# Mutating a helical minibinder against an AraC-type domain

The target was a bacterial AraC-type arabinose-binding/dimerisation domain-containing protein.

Target sequence: MIRCIHLTTGADGESHFTEGQIDLPAGERGDSISSVAGARSISFRETSGGGSFDWHDAPEHQLVLTLSGTLEFETRSGARFQLNPGDVLWAEDTAGGGHRWRLLGTDPWRRAYVILSPDARVPFVPTQGNTHAN

Starting binder sequence: MIVETEADFFRWHAEFQEKWNKPRERLERKGASPATIRKLRAVKARELREAKAEARRQLAEAEALRRRQQR

Computed backbone of the complex, before any changes:
């Protein structure tokens, strides 16, 4: 199972998130393979312990693949979620009030940014099936 | 700033956000009304949309030039 948080801008102009996972249907030889989502580029980043970034929207429609570190994200409502190593953030809150994050603990946040193609379909399955009302 | 690479684009975006966060934080600390903060955020949203479109044009031009030079 690959945990994924989907971060979007709602009709209220604020970021909201949905807990879920990457859809990994069972395959042969013990492999579970997602559908393909088109991507334009991949880059890697590291932020040292104590790092943070105040309110901002996502720069692009992107996946953020967490390789190390624990992050706490916050939306303007005060709702929070954490990303741990192995977690995926699917960010498309490219406008609106945005989010902010801070790095917890002393491990650096190492991650990859995957910029999605305009027509990409991310294989996301919500865990609860509920999102906050528009 | 000139945006020629994806790294430039991310740096530009972060600087844009910081440019707007400081004055908004100051207004919030001074007790500015929610209506005033909403108006500031609307102006930022319009300017971000316009500046992002320009940054994307610069990036696309630089990418096209690099592809031509790789032939």
């Amino acid at each position: 199972m690959i945990r994924c948080i989907h971060l979007t801008t709602g009709a209220d102009g604020e970021s909201h998130f949905t807990e879920g996972q990457i859809d990994l249907p069972a395959g042969e030889r013990g492999d579970s393979i997602s559908s393909v989502a088109g991507a334009r580029s991949i880059s890697f980043r590291e932020t040292s312990g104590g790092g943070s970034f105040d309110w901002h929207d996502a720069p692009e429609h992107q996946l953020v693949l967490t390789l190390s570190g624990t992050l706490e994200f916050e939306t303007r409502s005060g709702a929070r979620f954490q990303l741990n190593p192995g977690d995926v953030l699917w960010a498309e809150d490219t406008a609106g009030g945005g989010h902010r994050w801070r790095l917890l603990g002393t491990d650096p946040w190492r991650r990859a940014y995957v910029i999605l193609s305009p027509d990409a379909r991310v294989p996301f399955v919500p865990t609860q099936g509920n999102t906050h009302a528009n | 700033m000139i945006v020629e690479t994806e790294a430039d684009f991310f740096r530009w975006h972060a600087e844009f956000q910081e440019k707007w966060n400081k004055p908004r934080e100051r207004l919030e600390r001074k007790g500015a009304s929610p209506a005033t903060i909403r108006k500031l955020r609307a102006v930022k949203a319009r300017e971000l949309r316009e500046a992002k479109a320009e940054a994307r044009r610069q990036l696309a031009e630089a990418e096209a030039l690099r592809r031509r030079q790789q032939r």

Nothing here was measured: every structure and outcome comes from computational prediction.

## 1. Q17A

The starting binder served as the first reference. Its Q17, in helix 1, lay against target F53 and H56 and hydrogen-bonded to D57. With alanine there, the predicted effect was neutral. A17 still touched both rings, and binder H13 gained contacts with target H56 and the D57 backbone, so the glutamine's hydrogen bond appeared dispensable.

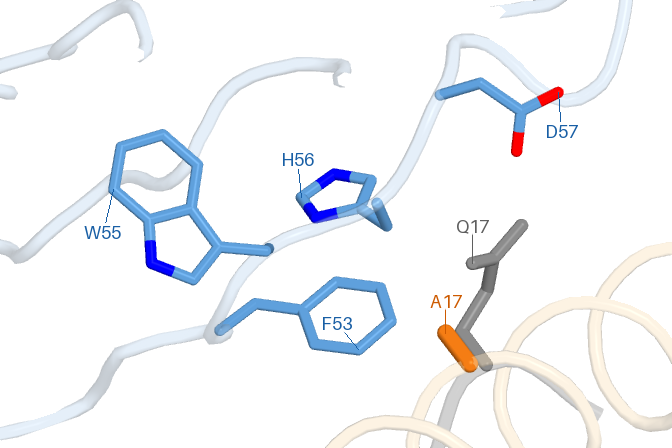
Q17A, with the old side chain in gray, the new one in orange and target F53, W55, H56 and D57 in blue. The close-ups each come from a single predicted structure, whose polar contacts are dashed; the text counts only contacts that most of the models share.

## 2. A14P

Binder A14, in helix 1, rested on target F53. The proline mutant was a far poorer predicted binder and could not be placed reliably on the target. Proline lacks the backbone NH needed for helical hydrogen bonding, so it probably distorted this helix.

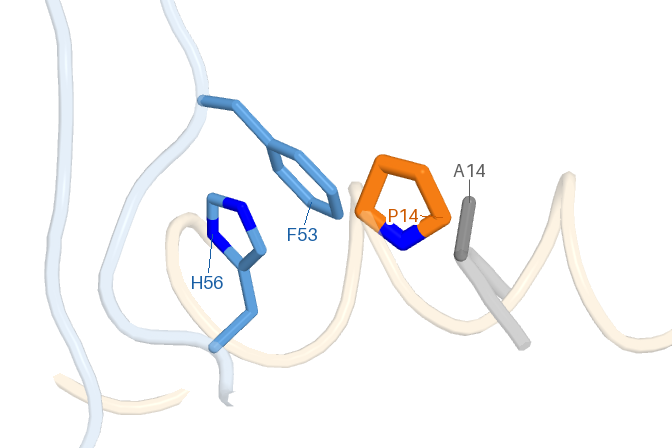
A14P laid onto the reference pose, near target F53 and H56.

## 3. H13Y

In helix 1, binder H13 hydrogen-bonded to target D57 and leaned on P59. The modelled interface deteriorated sharply with tyrosine. Y13 touched both residues and bonded to the side chain and backbone of D57, while binder R24 left target W55. These contacts do not explain so large a drop, though accommodating the hydroxyl may have been costly.

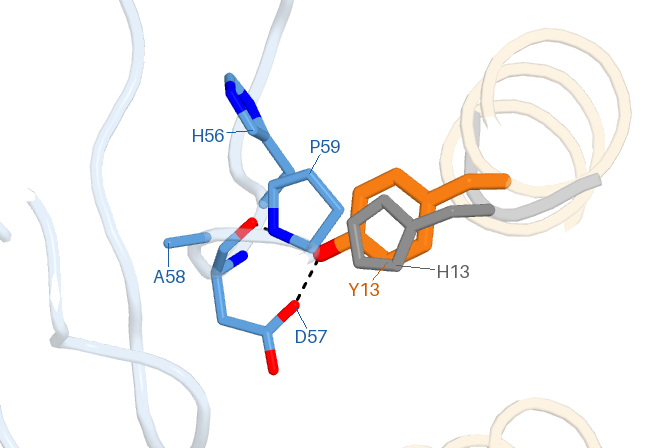
H13Y beside target H56, D57, A58 and P59.

## 4. Q17K

Lysine replaced binder Q17, which contacted target F53, H56 and D57. This mutant was far inferior by the score, and no dependable binding arrangement emerged. Since alanine had been tolerated, the likely problem was a charge partly buried against the target's rings, despite the nearby aspartate.

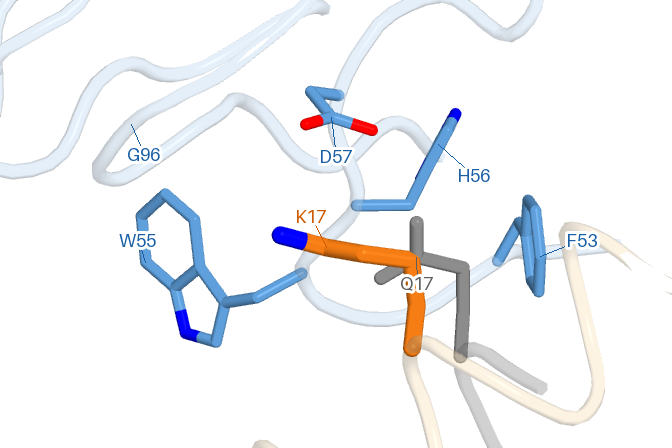
Q17K with target F53, W55, H56, D57 and G96.

## 5. E28L

Binder E28, in helix 1, only grazed target R76. Leucine left predicted binding about the same and found no lasting partner. Contacts elsewhere were both gained and lost, and position 28 seemed too peripheral to matter much.

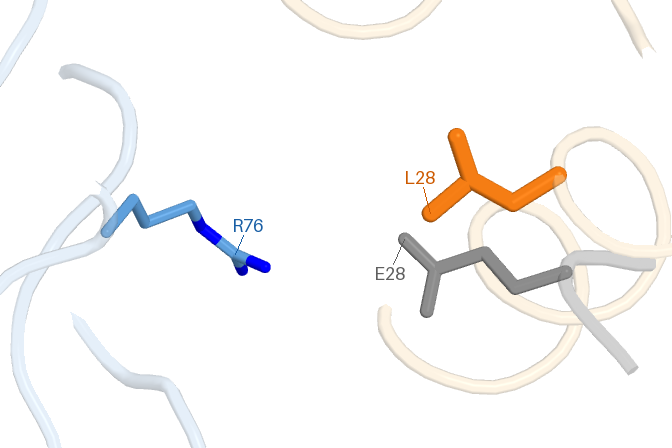
E28L and target R76.

## 6. E6T

Near the start of helix 1, binder E6 formed a salt bridge with target R40. The threonine mutant was level with the reference by the score. T6 merely brushed target S43, and binder F10 shifted from target I115 to Y113. The salt bridge probably contributed little, as is common for pairs exposed to water.

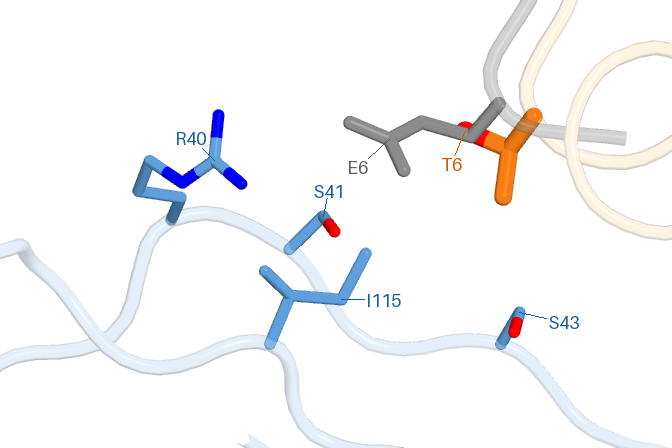
E6T near target R40, S41, S43 and I115.

## 7. E6R

This mutation reversed the charge of binder E6, the partner of target R40. It was expected neither to help nor to hurt. R6 sat near the like charge of R40 but paired with target E60. With acidic, neutral and basic residues performing alike, this position looked permissive.

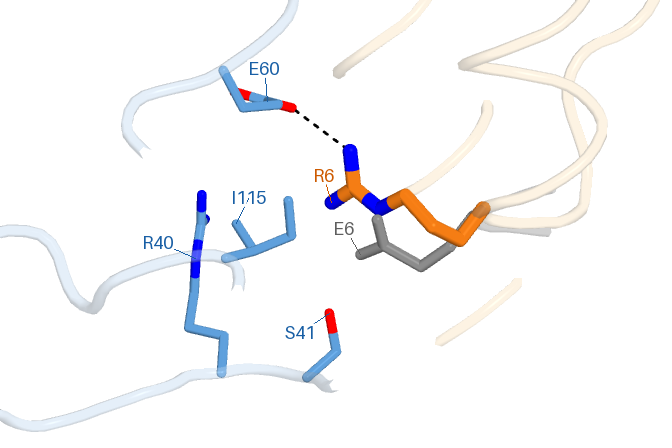
E6R near target R40, S41, E60 and I115.

## 8. K52A

From helix 2, binder K52 donated a hydrogen bond to the backbone of target P59. The predicted effect of alanine was negative. A52 made no persistent contact, and binder H13 lost its bond to target D57. Binder K44 paired with that aspartate and binder R56 took over the P59 backbone, but apparently neither made up for the lysine's long reach.

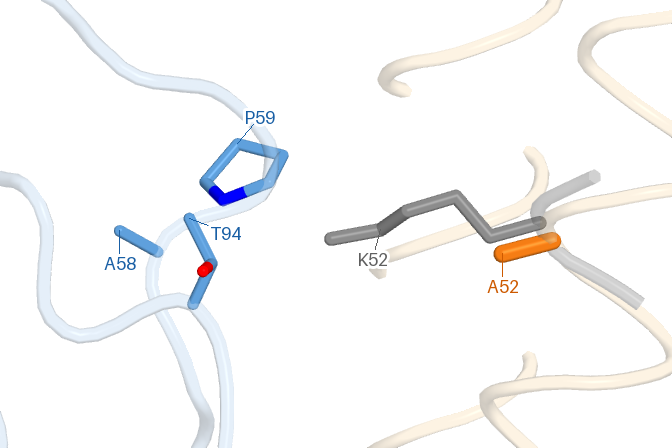
K52A with target A58, P59 and T94.

## 9. F9K

Binder F9, in helix 1, sat against target P59 and E60. Lysine produced a much poorer predicted binder, whose position on the target was uncertain. Replacing the ring with a flexible, charged chain probably removed nonpolar cover from P59 and may also have weakened the binder's own packing.

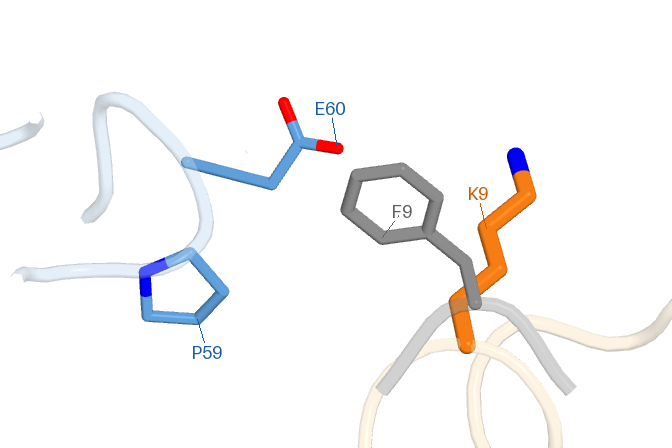
F9K beside target P59 and E60.

## 10. A14F

Phenylalanine replaced binder A14, a neighbor of target F53. The modelled interface neither improved nor deteriorated appreciably. F14 kept that contact, and binder K52 added a hydrogen bond to the backbone of target T94. There seemed to be room for a ring but no reward for it, consistent with proline's problem being the backbone.

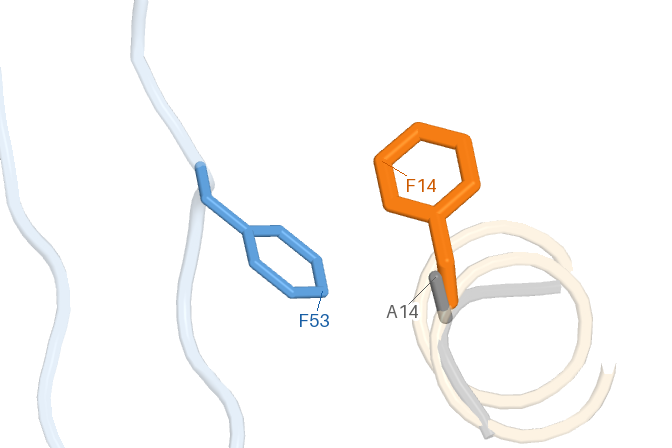
A14F next to target F53.

## 11. R56D

Binder R56, in helix 2, made a salt bridge with target E60. The aspartate mutant was inferior by the score. D56 had no stable contact with the target, and although binder K52 paired with target D57, binder R24 lost target W55. A short acidic side chain presumably could not replace a long basic one facing a glutamate.

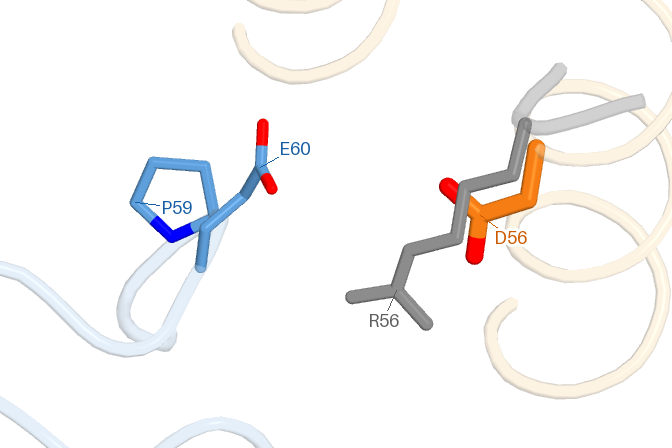
R56D with target P59 and E60.

## 12. Q17M

The reference was still the starting binder, whose Q17 touched target F53 and H56 and bonded to D57. With methionine the modelled interface improved, and this mutant became the reference. M17 kept both ring contacts, while binder H13, L48 and K52 made new contacts with target D57. Binder A14 and R24 lost target F53 and W55, respectively. Taken with the alanine and lysine results, this suggested that the site favors a long, uncharged, nonpolar side chain.

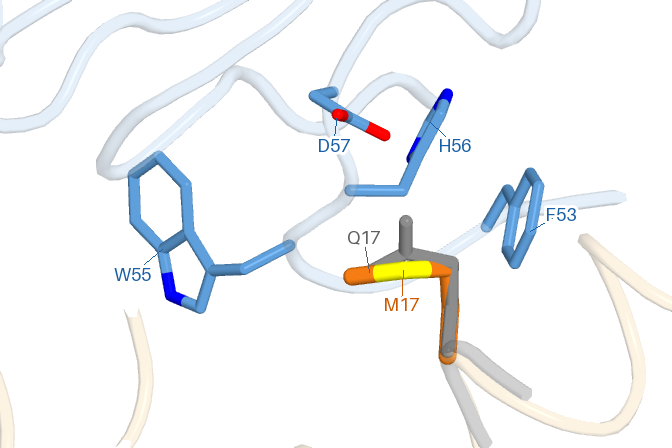
Q17M among target F53, W55, H56 and D57.

## 13. R41Y

Binder R41, in helix 2, formed a salt bridge with target E14 but also lay near the positive target R76. Tyrosine gave a better predicted binder and was carried forward with Q17M. Y41 settled against target G96 and G97, and binder R24 switched its salt bridge from target D54 to E14. Binder M17 also traded target F53 for D57. Glycines leave backbone exposed for a flat ring to cover, which, along with relief of the repulsion, may explain the gain.

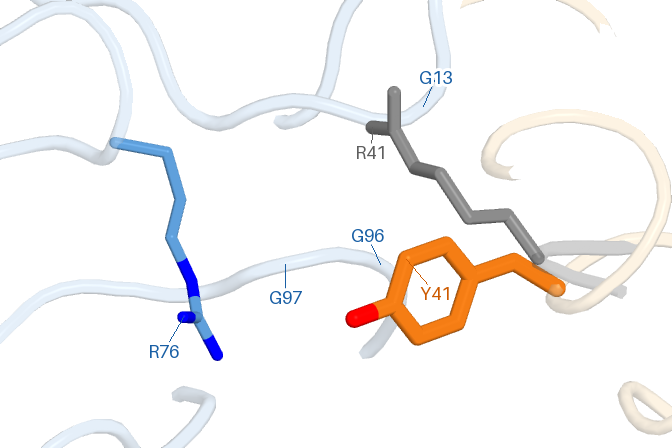
R41Y, with the old binder laid onto the new pose, near target G13, R76, G96 and G97.

## 14. F10Q

The ring of binder F10, in helix 1, lay on target R45 and P59. Glutamine had a strongly negative predicted effect. Q10 scarcely reached either residue, and binder Y41 came away from target G96 and G97. The ring may therefore have helped seat the whole binder.

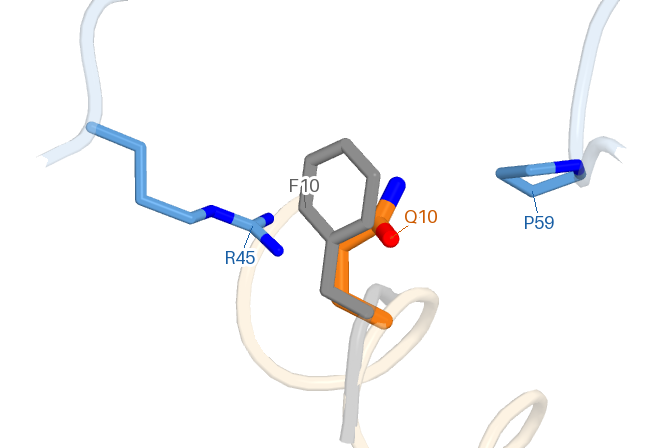
F10Q beside target R45 and P59.

## 15. H13F

In the current reference, binder H13 touched target H56 and P59 and hydrogen-bonded to the side chain and backbone of D57. The phenylalanine mutant was superior by the score and became the reference, retaining Q17M and R41Y. F13 nestled among target F53, H56, D57 and P59, and binder Y41 reached target G13. Broader nonpolar packing apparently outweighed the lost hydrogen bonds. The contrast with tyrosine points to its hydroxyl as the liability, although that mutation was tested in a different background.

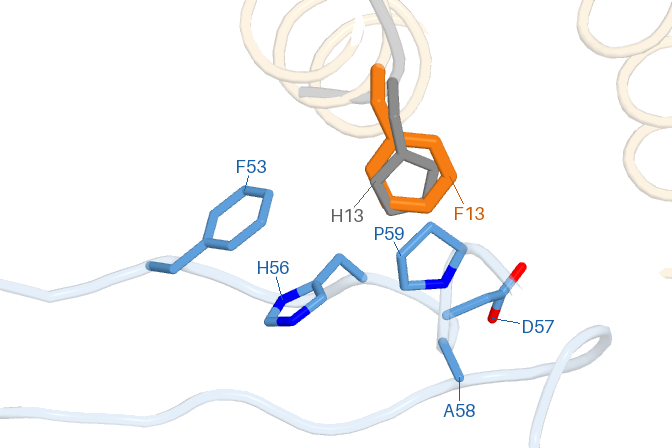
H13F among target F53, H56, D57, A58 and P59.

## 16. F10Q alongside F13

Binder F10, still resting on target R45 and P59, was again changed to glutamine. The modelled interface deteriorated, though less steeply than before. This time Q10 lay along R45 and hydrogen-bonded to it, but missed P59. A polar bond seemed an inadequate substitute for a ring spanning both residues.

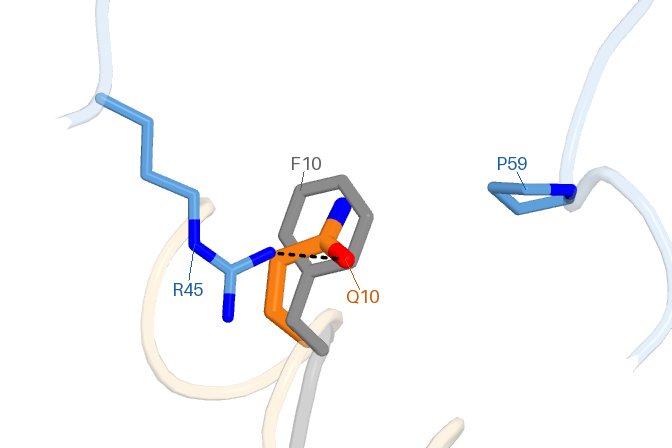
F10Q with target R45 and P59.

## 17. F9W

By now binder F9 made only glancing contact with target P59 and E60. Tryptophan was expected to hurt binding and was not kept. W9 pressed against P59, but binder F10 lost its own contact with that proline, suggesting that the larger ring displaced a useful neighbor.

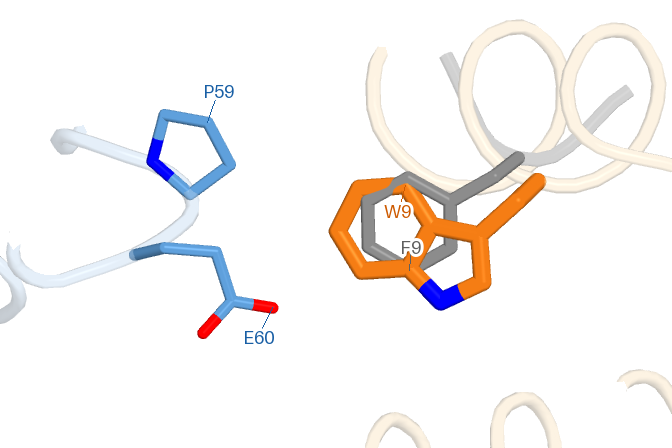
F9W beside target P59 and E60.

## The final design and what the predictions favor

The best design combined Q17M, R41Y and H13F. It was a far better predicted binder than the start, with a confidently modelled interface.

Final binder sequence: MIVETEADFFRWFAEFMEKWNKPRERLERKGASPATIRKLYAVKARELREAKAEARRQLAEAEALRRRQQR

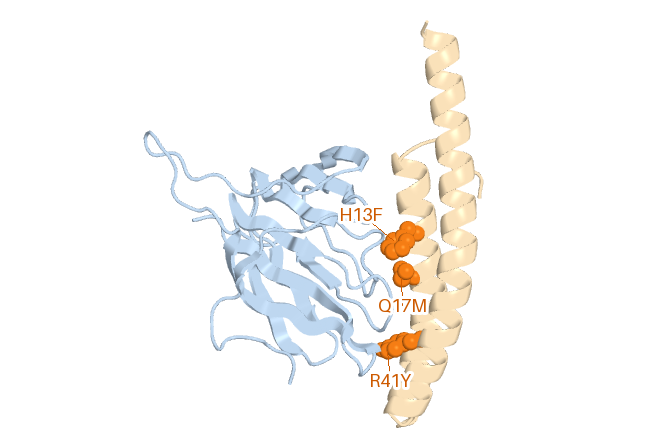
The final complex, with the target in pale blue, the binder in pale orange and the mutated side chains as orange spheres.

On binder helix 1, the predictions favored nonpolar side chains facing the target loop from F53 to P59: phenylalanine at 13, methionine at 17, and phenylalanine at 10, which also covered target R45. Phenylalanine was preferred at 9 too, although its direct contact had faded.

On helix 2, they favored tyrosine at 41, which in the final model lay against target G13, E14, G96 and G97 and hydrogen-bonded to E14. Long basic side chains were worth keeping at 52 and 56, reaching the backbone of target P59 and the charge of E60, respectively.

Binder positions 6 and 28 tolerated the changes tried, and 14 accepted alanine or phenylalanine. The predictions argued against proline at 14, lysine at 9 or 17, tryptophan at 9, glutamine at 10, tyrosine at 13, and removing the basic side chain at 52 or 56.